# Side-chain choices in a minibinder for a HipA-like protein

The surface that the binder covers on this HipA-like protein from Bacillota consists of several loops, a short stretch of strand and part of a helix. Charged side chains lie among nonpolar and aromatic ones. The binder is a helical miniprotein of 74 residues. All structures and effects on binding here are computed rather than measured, and reflect how favorably a predicted interface is judged.

Target sequence: MAVRLVTGNRIAETSSKGNQEKWLEHDRWYKLDLFGYEGLAETVTSQLLQQSNIEELGFRYVTYCMERMNVHQRIRNGCSSPNFLMPGESILTLADLFRKGVGPDWQSVVARQPNLAGKVRWMVEQTIRLTELKQFGNYLTLLFEVDMLFGNEDRHLNNIAVLRRGEEFDYCPIFDFGAGLLSNVRDYPMDIEPRSHMKLLRAQPLNTTFTRQVRAVRSLYGPQLQWTFMVAEVTAALEEPLKFYAERDRAYIADRIKTCIHWQAAKL

Starting binder: MDEDEKVAQIVARFEAADSPLLIVGYARQLGERYERGELSEEFLRRIMRVAKANPELIENRVGDYPLFRYLLAS

Predicted complex (target, then binder):
């Protein structure tokens, strides 16, 4: 199993705030695990999305690979992904889009919307107005459905984005799955049965249950996500990524991931 | 079960854990007990011994907990 040497001080400053450490090297993004198995969550999620209709819908997602890295003379796990930006292309988060296109008080405008569907409608309509991305309702619905399926609790408006190139916009590949699959073992300790954790999950950005968030967006734009993977494919997707983790952790991780997907899929 | 028995069980499980991610859950429980003043000097010594034997646990996952910052700063 290869170990990638991380040189220099490229990542030191980002780690001081408890955020997942990440950096760009040789046209690839690298991320380190923070509080659990975030890199495995990224990798397994992106592998399973190969058995989905995302590309048939006209959208993209990021593929992640497991990484084992030597960082300051310590072996640490994480993941890598290709830099998906074309020359001259940049990522523009919805938070930045609304701040610039609506104003500094945009969060108050969202908060005053009458209900969850109203907040979703506002976000989609403003994004379409500012970018001309007419299918953004479908894109956001798909994103929330993926987050529900994999239990990703960290989809704040700085993780929802569009691509910008000059004055033109495009749909961003769906990315950042690391908070899913009960990957944070500080918040969701492994000594507690995974089903107990499933009852505590909350979705972002609407700060509600996954069911209520997905219903809100589906009420406006209809269901989008379809997938064909079952437990056998989940087991297969785990096989090589689990080898990056200690032997005694592997059964706990596998049980948590299978429980999370099974529980959430039954509700979709 | 009284609180001393509950704490003793958590310390014993923390000491016995040979799973790098599972031990994080026990460390969290010990950290919460520390914040409430519920860890005896004997328990603190036992916890410190485990922490010093597991530097990656401290450096990567729980080193910012007040308990482990206290134990390793002394």
């Amino acid at each position: 199993m290869a170990v990638r040497l991380v040189t220099g001080n490229r990542i030191a400053e980002t780690s001081s705030k408890g955020n997942q450490e990440k950096w760009l090297e040789h046209d690839r993004w690298y991320k380190l695990d923070l509080f659990g198995y975030e890199g495995l969550a990224e990798t397994v999620t992106s592998q399973l999305l190969q058995q989905s209709n995302i590309e048939e819908l006209g959208f993209r997602y990021v593929t992640y690979c497991m990484e084992r890295m030597n960082v300051h003379q310590r072996i640490r796990n994480g993941c890598s992904s290709p830099n998906f930006l074309m020359p001259g292309e940049s990522i523009l988060t919805l938070a930045d889009l609304f701040r610039k296109g609506v104003g500094p008080d945009w969060q108050s405008v969202v908060a005053r919307q009458p209900n969850l569907a109203g907040k979703v409608r506002w976000m989609v309509e403003q994004t379409i107005r500012l970018t001309e991305l007419k299918q953004f309702g479908n894109y956001l619905t798909l994103l929330f459905e993926v987050d529900m399926l994999f239990g990703n609790e960290d989809r704040h408006l700085n993780n929802i984005a569009v691509l910008r190139r000059g004055e033109e916009f495009d749909y961003c590949p769906i990315f950042d799955f690391g908070a899913g699959l009960l990957s944070n073992v500080r918040d969701y300790p492994m000594d507690i049965e995974p089903r107990s954790h499933m009852k505590l999950l909350r979705a972002q950005p609407l700060n509600t249950t996954f069911t209520r968030q997905v219903r809100a967006v589906r009420s406006l734009y209809g269901p989008q996500l379809q997938w064909t993977f079952m437990v056998a494919e989940v087991t297969a997707a785990l096989e090589e990524p689990l080898k990056f983790y200690a032997e005694r952790d592997r059964a706990y991780i596998a049980d948590r991931i299978k429980t999370c997907i099974h529980w959430q899929a039954a509700k979709l | 079960m009284d609180e001393d028995e509950k704490v003793a069980q958590i310390v014993a499980r923390f000491e016995a854990a040979d799973s790098p991610l599972l031990i994080v859950g026990y460390a969290r429980q010990l950290g919460e007990r520390y914040e409430r003043g519920e860890l005896s000097e004997e328990f603190l010594r036992r916890i410190m011994r485990v922490a010093k034997a597991n530097p990656e646990l401290i450096e990567n996952r729980v080193g910012d907990y007040p308990l482990f910052r206290y134990l390793l700063a002394s």

At the start, binder residues 18–29, in a loop and helix 2, lie across the target helix around D249 and the target loop from V185 to D191. Binder helix 4 reaches the target strand at R74 and R76. Each step makes one change to the current lead, the best design so far.

## Helix 4 and the binder's loops

What does E56M do in helix 4? The variant ranks about the same, so the starting design remains the current lead. Glutamate only grazes target R74 and I75, whereas methionine rests against R74. That closer contact brings no predicted advantage.

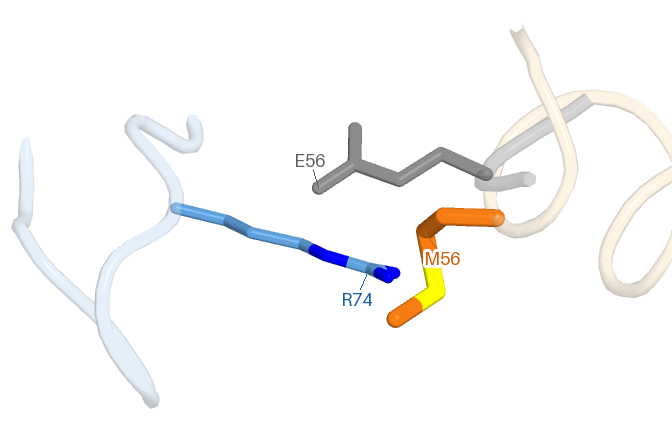
E56M beside target R74, with the old binder laid onto the new pose, the old side chain gray, the new one orange and the target blue. Throughout, dashed lines are the polar contacts of just the one model drawn; the text follows the consensus of the predictions, so the two can differ.

How does S19K fare, just before helix 2? It is predicted to bind far worse and is dropped. Serine sits against target R248 and hydrogen-bonds to target D249; with lysine, the binder cannot be placed reliably. Lysine might seem a good partner for aspartate, but it is probably too long here, and it brings positive charge toward R248.

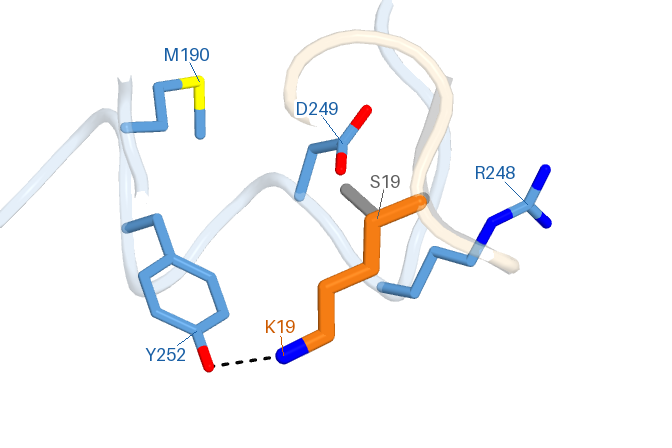
S19K with target M190, R248, D249 and Y252.

What follows from the loop change E38P? The design ranks far higher and becomes the current lead. Neither residue keeps a contact with the target, but the binder shifts. Its R13 gains a salt bridge to target D191, D18 a hydrogen bond to target Y252, and S19 packing against target D249. Meanwhile L21 and V24 leave target V185, and V24 also leaves target R186. Proline restricts the backbone, so it may act indirectly by shaping the loop.

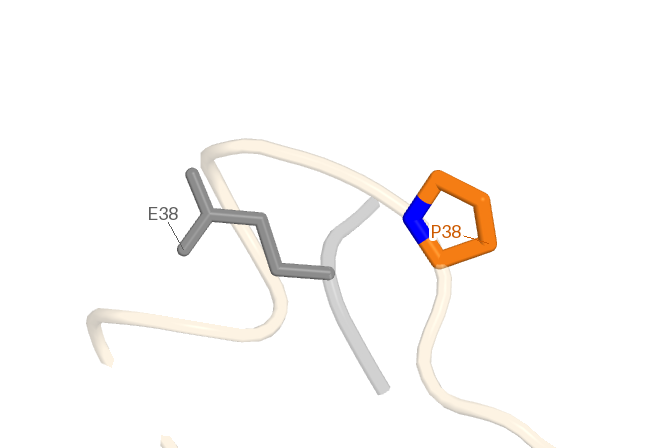
E38P, with the old binder laid onto the new pose.

## Around target D191 and D249

Does R13N in helix 1 alter the prediction? Yes, it ranks far lower, and arginine stays. Asparagine, shorter and neutral, loses the salt bridge to target D191 and finds no lasting substitute. Binder S19, L21 and E59 also lose contacts with target Y252, Y245 and R74, respectively, suggesting that the bridge helps seat this design.

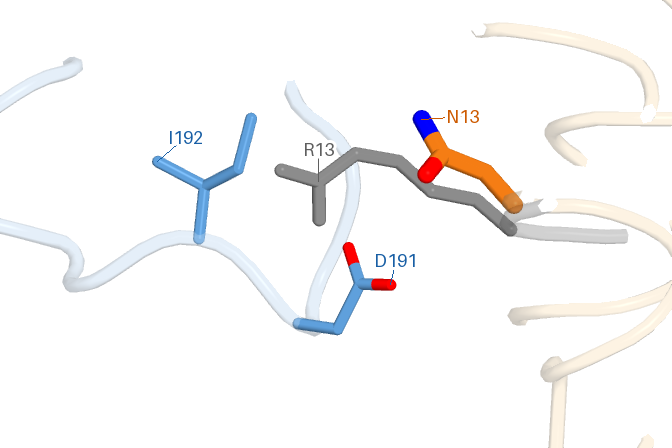
R13N with target D191 and I192.

What about P20M, at the start of helix 2? Predicted binding is far worse, so the change is discarded. Proline fits against target A246 and D249, while the methionine variant has no dependable pose. The compact ring may both suit this spot and set the start of the helix.

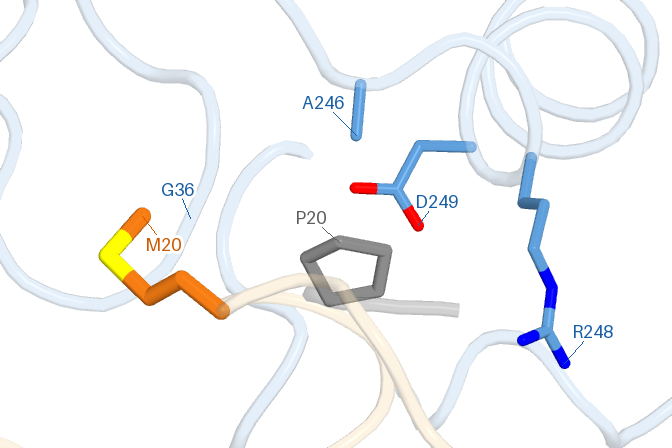
P20M with target G36, A246, R248 and D249.

## Along helix 2

How does R28L compare with the current lead? It is predicted to bind better and is carried forward alongside E38P. Arginine lies against target F35 and R186 and hydrogen-bonds to the backbone of target L34. Leucine gives up that bond but keeps both packing partners. Elsewhere, binder R61 gains a hydrogen bond to the backbone of target G36, and S19 loses touch with target Y252. Leucine plausibly helps by covering the aromatic F35 without putting a positive charge beside R186.

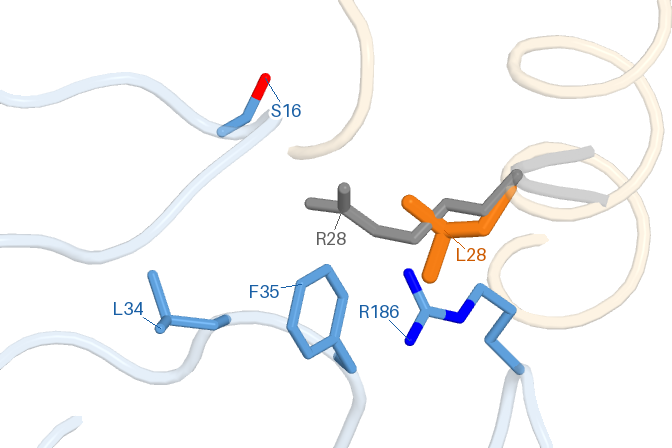
R28L with target S16, L34, F35 and R186.

What happens with L21P? It ranks far lower and is rejected. Leucine nestles among target G36, Y37, M190, Y245, D249 and I253, and its backbone hydrogen-bonds to D249. With proline, the binder's placement is uncertain. Proline lacks both leucine's reach and a backbone NH, and either loss could explain the result.

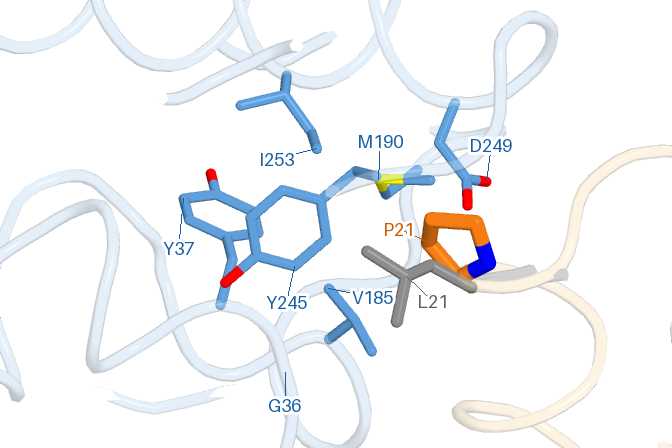
L21P laid onto the earlier design's pose, with target G36, Y37, V185, M190, Y245, D249 and I253.

What does the charge reversal E32K do? The ranking is about level, and the current lead stands. Glutamate touches target R186 and forms a salt bridge with it, while lysine puts a like charge nearby. These contacts would suggest a penalty, so they do not explain the outcome.

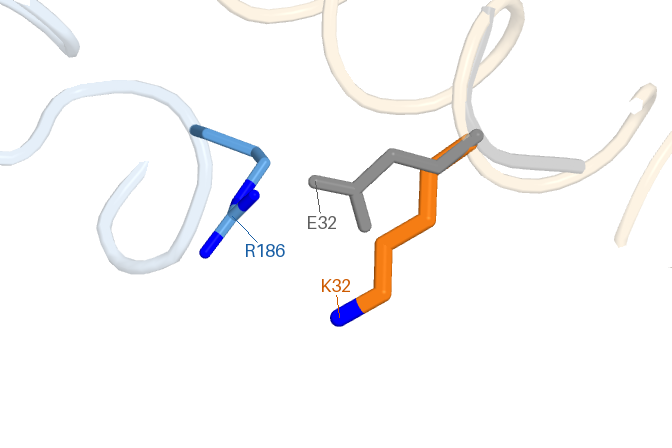
E32K beside target R186.

Where does L21H rank? It comes out about even with the current lead, which keeps leucine. Histidine preserves the backbone bond to target D249 and much of the packing, trading target Y37 and I253 for V185. It adds hydrogen bonds to D249 and the backbone of target G36. Binder S19 regains target Y252, while R61 loses its bond to the backbone of target L34. The new polar contacts may offset the lost nonpolar ones, and unlike proline, histidine retains its backbone NH.

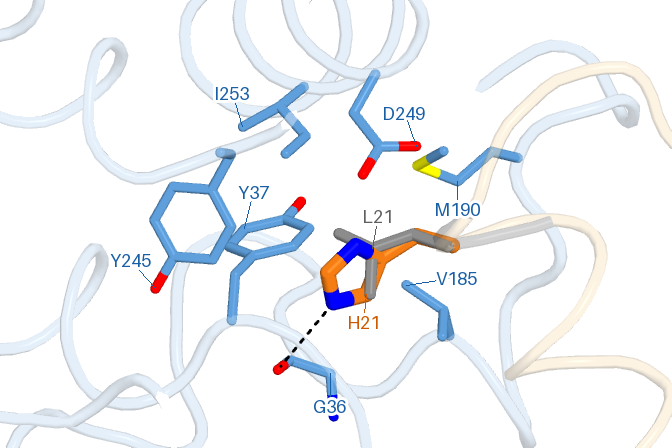
L21H with target G36, Y37, V185, M190, Y245, D249 and I253.

How does L22Y fare next door? Predicted binding is much the same, and the change is not kept. Both side chains lie against target M190, D191 and Y252. Tyrosine adds a hydrogen bond to D191, and binder S19 picks up Y252. An extra hydrogen bond need not help, perhaps because it replaces bonds to water.

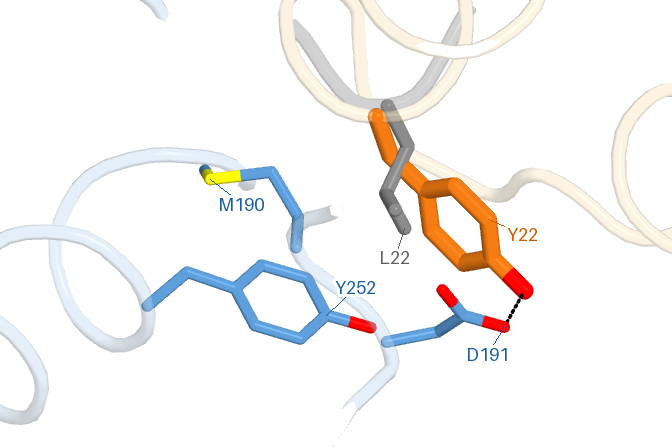
L22Y with target M190, D191 and Y252.

What is the effect of E32W? The rank hardly moves, so glutamate remains. Tryptophan forfeits the salt bridge and only brushes target R186. Together with E32K, this suggests that the bridge contributes little.

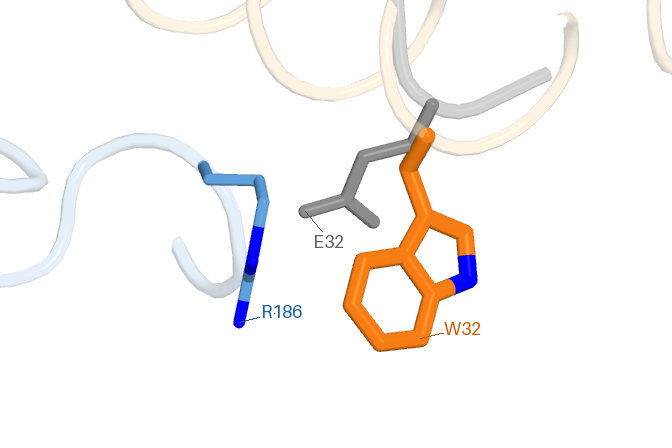
E32W beside target R186.

## The target strand and the surrounding interface

What comes of N60M in helix 4? It is predicted to bind far worse and is set aside. Asparagine presses against target R74 and I75 and hydrogen-bonds to the I75 backbone. Methionine holds no lasting contact, and the binder shifts: L21 loses target Y37 and I253, and R61 loses its bond to the backbone of target L34. The short amide seems to pin helix 4 to the strand in a way that methionine cannot.

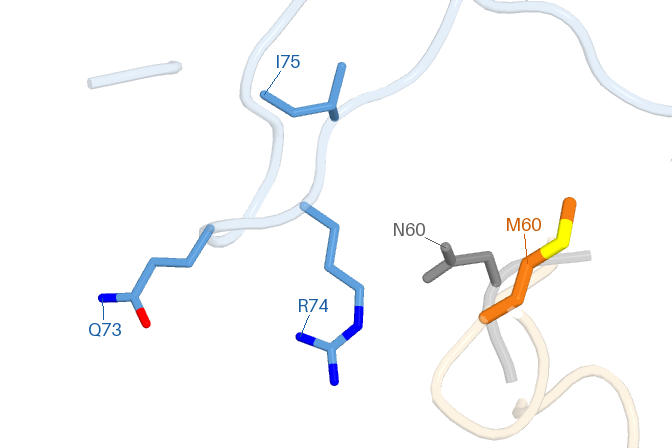
N60M with target Q73, R74 and I75.

Does V11I in helix 1 make a difference? It ranks about the same and is not adopted. Neither side chain consistently reaches the target, and the binder appears to accommodate the extra carbon.

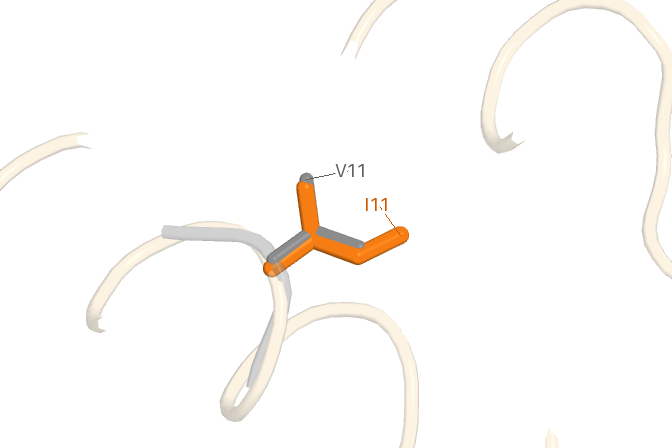
V11I in close-up.

How does L22I compare? Its predicted binding is similar, so leucine stays. Isoleucine branches closer to the backbone but still meets target M190, D191 and Y252, while binder D18 and S19 add packing against Y252. Leucine, tyrosine and isoleucine all cover this patch, which may matter more than their exact shape.

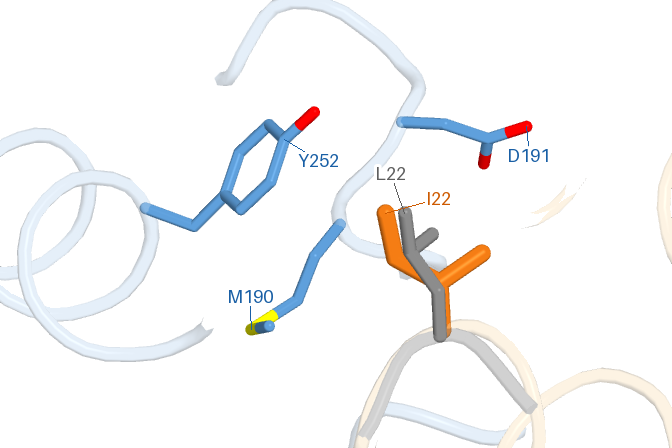
L22I with target M190, D191 and Y252.

## Near target K17

What does P66V do in helix 5? The ranking is essentially unchanged, and proline is retained. Neither residue makes a persistent target contact, and the ring's rigidity seems unnecessary here.

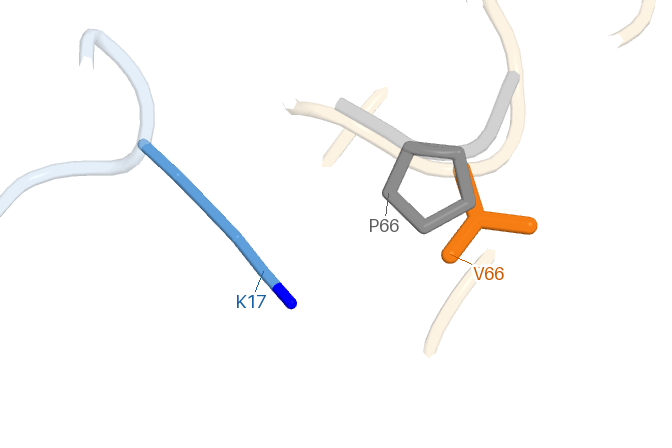
P66V with target K17.

And E35W in helix 2? It is predicted to bind about as well and does not replace the current lead. Glutamate forms a salt bridge with target K17, whereas tryptophan finds no regular partner. This bridge also appears dispensable.

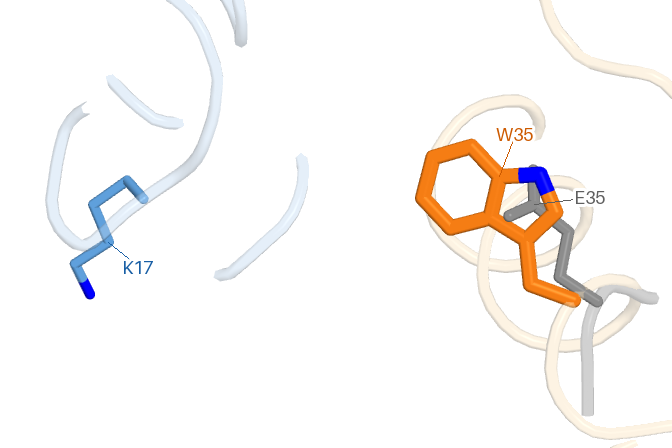
E35W with target K17.

## What this surface wants

The best design overall carries R28L+E38P. It ranks far higher than the start, and its interface is predicted with confidence.

Final binder: MDEDEKVAQIVARFEAADSPLLIVGYALQLGERYERGPLSEEFLRRIMRVAKANPELIENRVGDYPLFRYLLAS

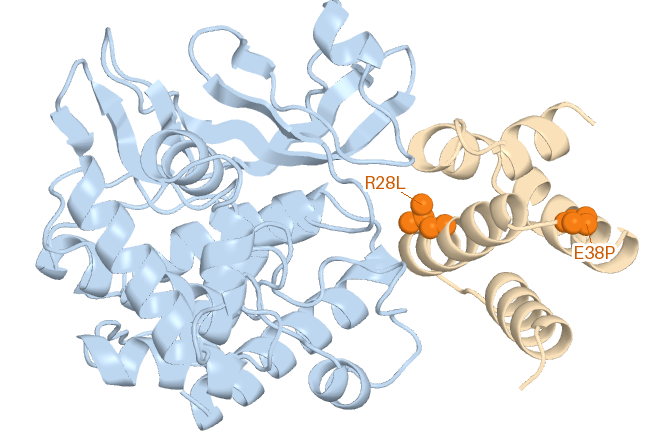
The whole final complex, with the target pale blue, the binder pale orange and the R28L+E38P side chains as orange spheres.

The predictions favor a close fit where binder helix 2 begins, against target D249: a small hydrogen-bonding serine at 19, proline at 20, and a residue at 21 that fills the pocket and keeps its backbone NH, such as leucine or histidine. Position 22 accepts leucine, isoleucine or tyrosine over target M190, D191 and Y252. At 28, nonpolar leucine is preferred to arginine beside target F35 and R186.

Beyond helix 2, they favor asparagine at 60, bonded to the target strand, and proline at 38, despite its lack of direct contact. Arginine is preferred to asparagine at 13, although its bridge to target D191 is not among the final design's steady contacts.

The changes to avoid are R13N, S19K, P20M, L21P and N60M. The salt bridges from binder E32 and E35, by contrast, can each be given up at little predicted cost.